# Designing a Nanobody Against RsfS

The target is ribosomal silencing factor RsfS from Gammaproteobacteria.

Target sequence: MMINEVKDKLMEALDEVKAINPVAFDVEGLVSYADWVVIASATSNPHLKAMVRKSEEAMLKAGIKPIGIEGNNGSSEWILIDFGDIVLHLFTEEKRDFYNLEKLFVRAD

Starting nanobody, numbered sequentially: QVQLAETGGGLVQPGGARTLSCAASESISIFILMGWYRQAPGKPRELVAEILGSRLTSYGDSLKGRFTISRDNAANTVNLQMNNLAPEDTALYYCNAYEGRRGGYVDYWGQGTQVTVSS

All structures here are computed, so every effect on binding is a prediction rather than a measurement.

## 1. Y105->E

Binder Y105, in CDR3, rests against target K103. What does Y105->E do?

It is predicted to improve binding, and this variant becomes the incumbent, the design that subsequent substitutions build on. E105 finds no stable partner, and binder G104 loses its backbone hydrogen bond to target N100, so the contacts do not explain the gain.

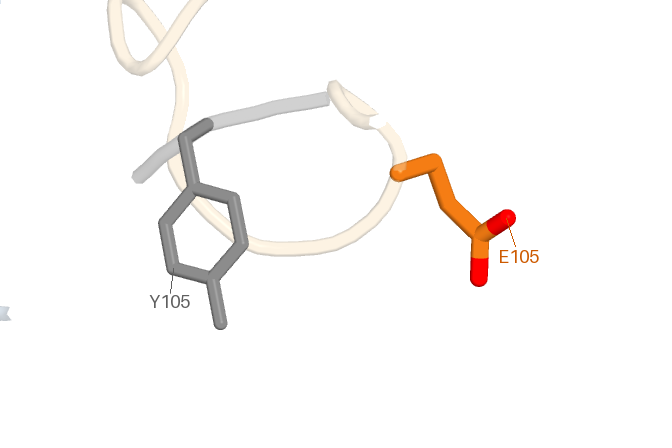
Y105->E, with the old binder overlaid on the new pose and no target residue near enough to draw; close-ups show old side chains gray, new ones orange and target residues blue. The close-ups each come from a single predicted structure, whose polar contacts are dashed; the description keeps to bonds found in a majority of the models.

## 2. S58->G

In CDR2, binder S58 hydrogen-bonds to the backbone of target S32. How does S58->G fare?

The substitution is predicted to impair binding. Glycine only grazes target S32 and Y33. CDR3 gains contacts with target D97 and K103, but other interactions disappear, including binder R55's salt bridge to target D82. Losing the hydroxyl may loosen CDR2 in this setting.

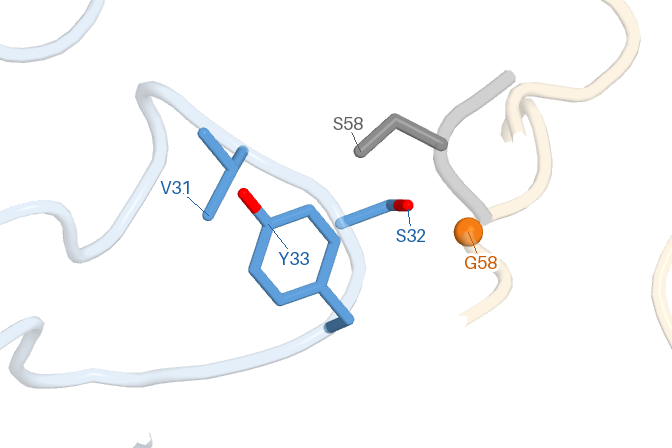
S58->G beside target V31, S32 and Y33.

## 3. G53->K

Binder G53, in CDR2, lightly brushes target E70 and W78. What follows from G53->K?

This variant is predicted to impair binding severely, and no reliable binding pose emerges. Although lysine could pair with glutamate, the loop may need glycine's small size or backbone freedom.

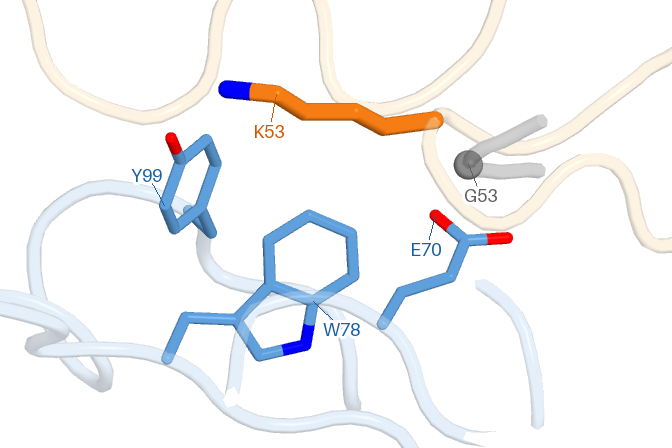
G53->K overlaid on the incumbent's pose, with target E70, W78 and Y99.

## 4. L56->V

Binder L56, in CDR2, nestles against target Y33, L80 and V87. How does L56->V compare?

Valine is predicted to impair binding greatly, leaving the nanobody's placement uncertain. It is still hydrophobic, but shorter and branched nearer the backbone, so it probably cannot fill the patch as leucine does.

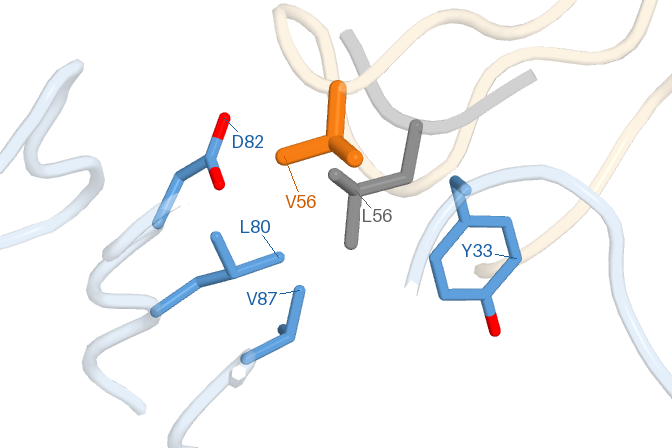
L56->V among target Y33, L80, D82 and V87.

## 5. I32->P, S54->T, R55->G

Binder I32, in CDR1, contacts target W78, F91, Y99 and L101. In CDR2, S54 and R55 hydrogen-bond to target E70, and R55 also meets target I67 and D82. What happens with I32->P, S54->T and R55->G?

Together they are predicted to impair binding sharply. P32 loses target F91, T54 trades its bonds to target E70 for packing against W78, and G55 holds no lasting contact. Hydrogen bonds to target S32 also vanish. CDR2 seems to lose its anchoring, though no single substitution can be blamed.

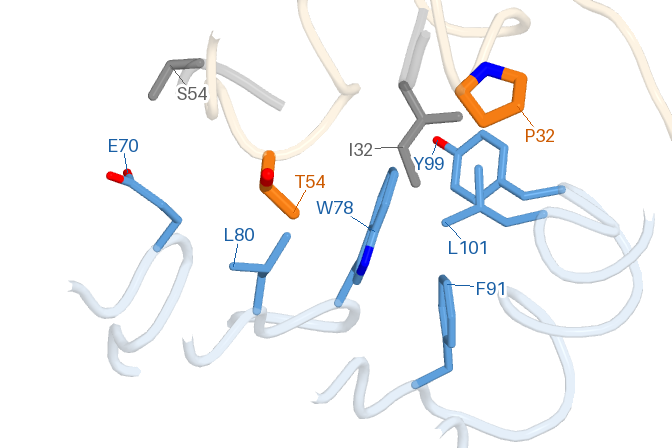
I32->P and S54->T with target E70, W78, L80, F91, Y99 and L101.

## 6. S58->R

Binder S58 bonds to the backbone of target S32. What if S58->R puts a long, charged side chain there?

The change is predicted to impair binding strongly. R58 leans on target V31, and a backbone hydrogen bond to target S32 passes from binder Y59 to T57. Arginine's bulk may push this stretch out of alignment.

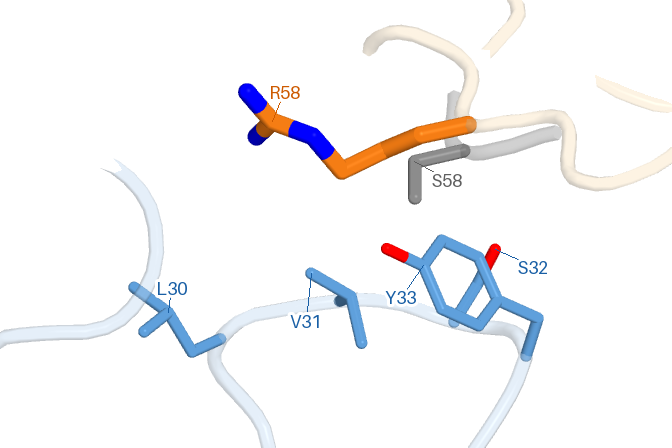
S58->R near target L30, V31, S32 and Y33.

## 7. G100->Y

In CDR3, binder G100 skims target F98, Y99 and N100. What is the effect of G100->Y?

Tyrosine is predicted to impair binding by a wide margin. The model finds no dependable arrangement, perhaps because the ring crowds the target or disturbs a turn that relies on glycine.

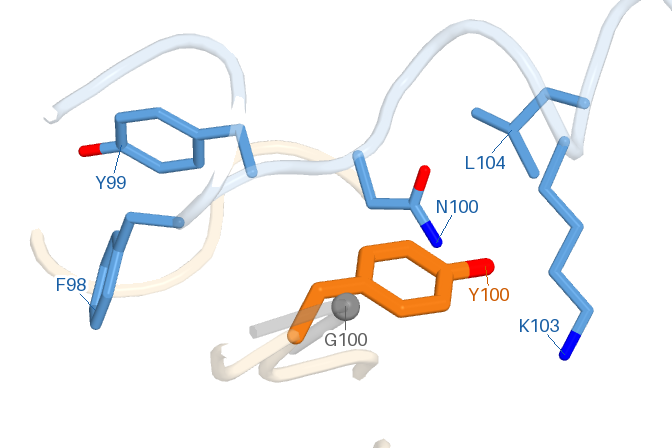
G100->Y with target F98, Y99, N100, K103 and L104.

## 8. L56->R

Binder L56 lies against target Y33, L80 and V87. How does L56->R turn out?

It is predicted to impair binding severely, with no convincing pose. Despite the nearby target D82, placing a charge on this largely nonpolar patch is likely costly.

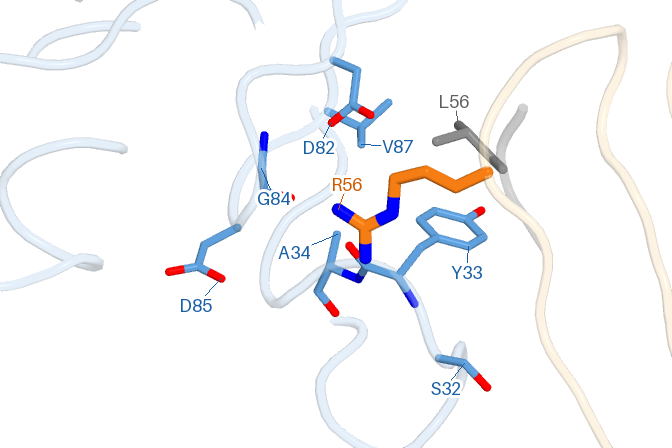
L56->R overlaid on the incumbent's pose, with target residues including Y33, D82 and V87.

## 9. R55->G

Binder R55 touches target I67 and E70, forms a backbone hydrogen bond to E70 and salt-bridges to target D82. What does R55->G do alone?

Even alone, it is predicted to impair binding greatly, and the complex has no trustworthy geometry. Removing the side chain presumably sacrifices packing and makes the loop floppier.

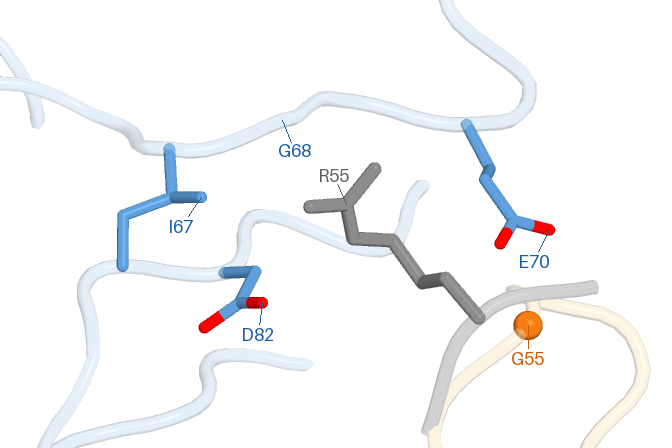
R55->G overlaid on the incumbent's pose, with target I67, G68, E70 and D82.

## 10. L56->Q, G100->N, G104->F

Binder L56 contacts target Y33, L80 and V87. In CDR3, G100 grazes target F98 through N100, and G104 grazes target K103. What comes of L56->Q, G100->N and G104->F?

The combination is predicted to impair binding heavily, and the nanobody cannot be placed reliably. A polar residue on the hydrophobic patch and the loss of two glycines could all contribute.

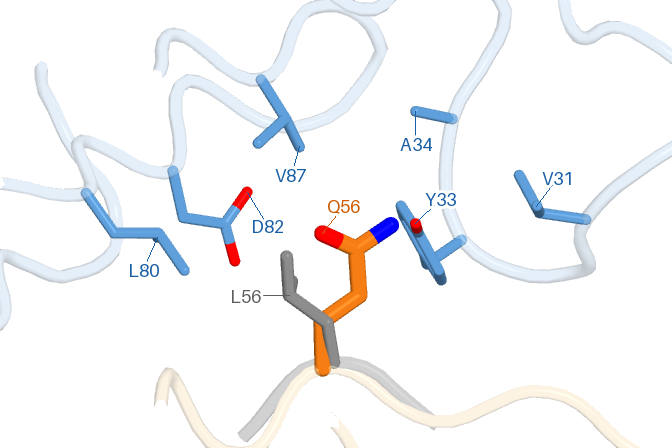
L56->Q overlaid on the incumbent's pose, with target residues including Y33, L80 and V87.

## 11. R55->F

Binder R55 engages target I67 and E70 and pairs its charge with target D82. How does R55->F fare?

Phenylalanine is predicted to improve binding, and it joins E105 in the new incumbent. The ring lies across target G68, I69, L80 and D82. Binder S58 gains another hydrogen bond to target S32, while binder L52 loses contact with target L101. Aromatic packing on these strands apparently more than repays the lost salt bridge.

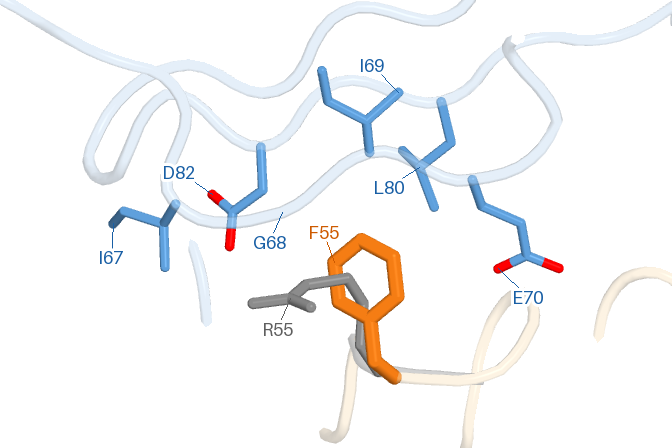
R55->F with target I67, G68, I69, E70, L80 and D82.

## 12. F55->Y, S58->L, E105->L

Binder F55 covers the target's strands, S58 bonds to target S32, and E105 now salt-bridges to target K103. What results from F55->Y, S58->L and E105->L?

This set is predicted to impair binding drastically and yields no credible pose. The leucines cannot make those polar interactions, and tyrosine's hydroxyl may fit poorly, but their separate effects are unknown.

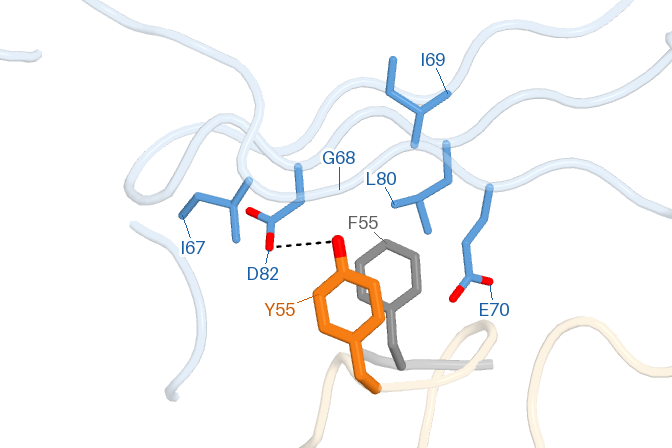
F55->Y beside target I67, G68, I69, E70, L80 and D82.

## 13. F55->W, R101->M, E105->W

Binder F55 sits on the target's strands. In CDR3, R101 bonds backbone to backbone with target F98, and E105 pairs with target K103. What about F55->W, R101->M and E105->W?

These substitutions are predicted to impair binding severely. With no well-defined complex to inspect, an oversized ring at 55 and the lost charge at 105 are only possible causes.

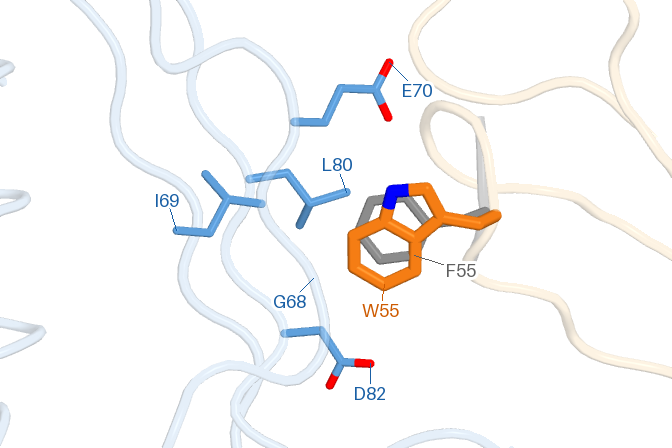
F55->W near target G68, I69, E70, L80 and D82.

## 14. L33->Q, L56->S, G100->L

Binder L33, in CDR1, touches target L104; L56 meets target Y33, L80, D82 and V87; and G100 brushes target F98 and Y99. What do L33->Q, L56->S and G100->L do together?

They are predicted to impair binding greatly, leaving the pose unresolved. Making two leucines polar plausibly costs hydrophobic packing, and bulk at 100 may add strain.

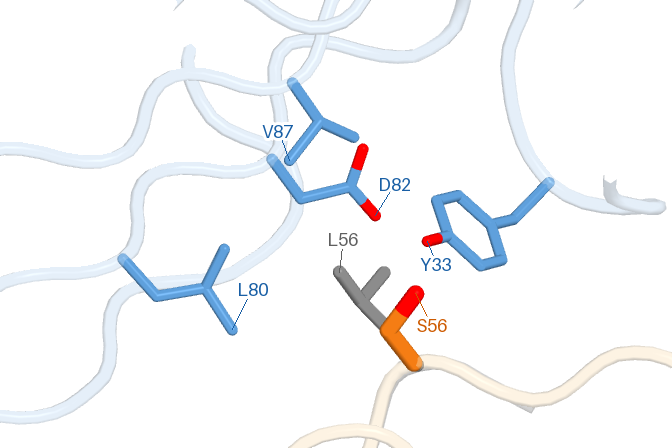
L56->S overlaid on the incumbent's pose, with target Y33, L80, D82 and V87.

## 15. I32->M, Y59->V, E105->R

Binder I32 sits among target W78, F91, Y99 and L101. CDR2's Y59 makes a backbone hydrogen bond to target S32, and E105 pairs with target K103. How do I32->M, Y59->V and E105->R compare?

The variant is predicted to impair binding sharply. M32 keeps the same partners, but V59 only grazes target S32, and R105 loses the salt bridge, merely brushing target L104. CDR3 also loses hydrogen bonds to target F98 and Y99. Repulsion between binder R105 and target K103 may contribute, though it is not tested alone.

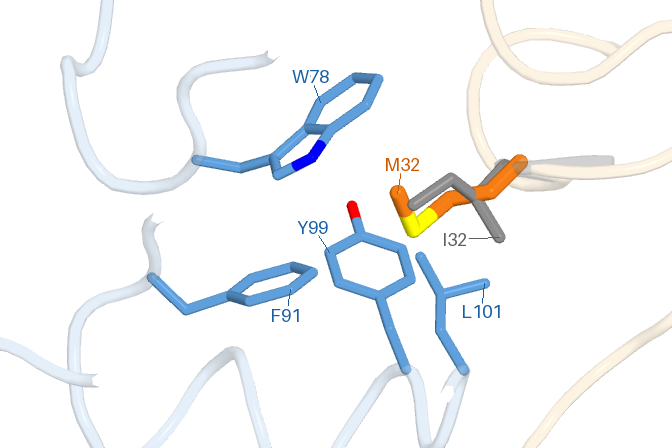
I32->M among target W78, F91, Y99 and L101.

## 16. T57->S, S58->G, R101->Y

Binder T57, in CDR2, skims target S32 and Y33, while S58 presses against both and bonds to S32. Binder R101 shares a backbone hydrogen bond with target F98. What follows from T57->S, S58->G and R101->Y?

The trio is predicted to improve binding, giving a new incumbent. Y101 keeps the backbone bond and adds packing against target F98, while S57 and G58 make only faint contact. Binder Y98 gains contact with target L101 but loses its bond to target Y99, and binder L56 leaves target D82. Since S58->G alone was unfavorable in an earlier incumbent, the new aromatic contact may compensate, but no variant isolates it.

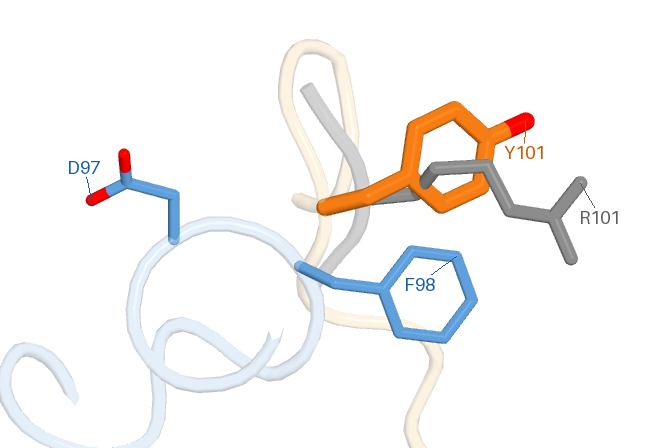
R101->Y beside target D97 and F98.

## What the predictions favor

The best design overall carries R55->F, T57->S, S58->G, R101->Y and Y105->E. Its interface is modeled with confidence, and it is predicted to improve binding greatly over the start.

Final sequence: QVQLAETGGGLVQPGGARTLSCAASESISIFILMGWYRQAPGKPRELVAEILGSFLSGYGDSLKGRFTISRDNAANTVNLQMNNLAPEDTALYYCNAYEGYRGGEVDYWGQGTQVTVSS

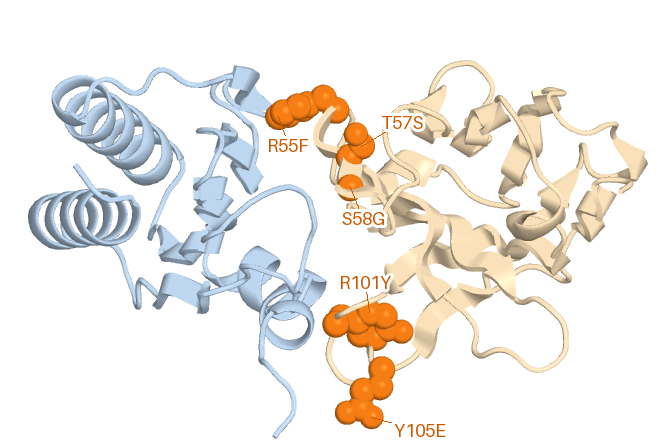
The final complex, with the target pale blue, the binder pale orange and side chains that differ from the start as orange spheres.

The predictions favor a closely fitted hydrophobic center. Binder I32 meets target W78, F91, Y99 and L101, and binder L52 meets target L80 and H89. Phenylalanine at binder position 55 covers the target's strands, and leucine at 56 fits against target Y33, L80 and V87.

Around that center, they favor polar anchors: binder S54 to target E70, the backbone of binder Y59 to target S32, and an acidic residue at 105 facing target K103. Tyrosines at binder positions 98 and 101 combine packing with hydrogen bonds to the target's backbone.

They disfavor replacing the binder's glycines at 53 and 100 with large residues, removing the side chain at 55, putting shorter or polar residues at 56, and adding bulk at 58.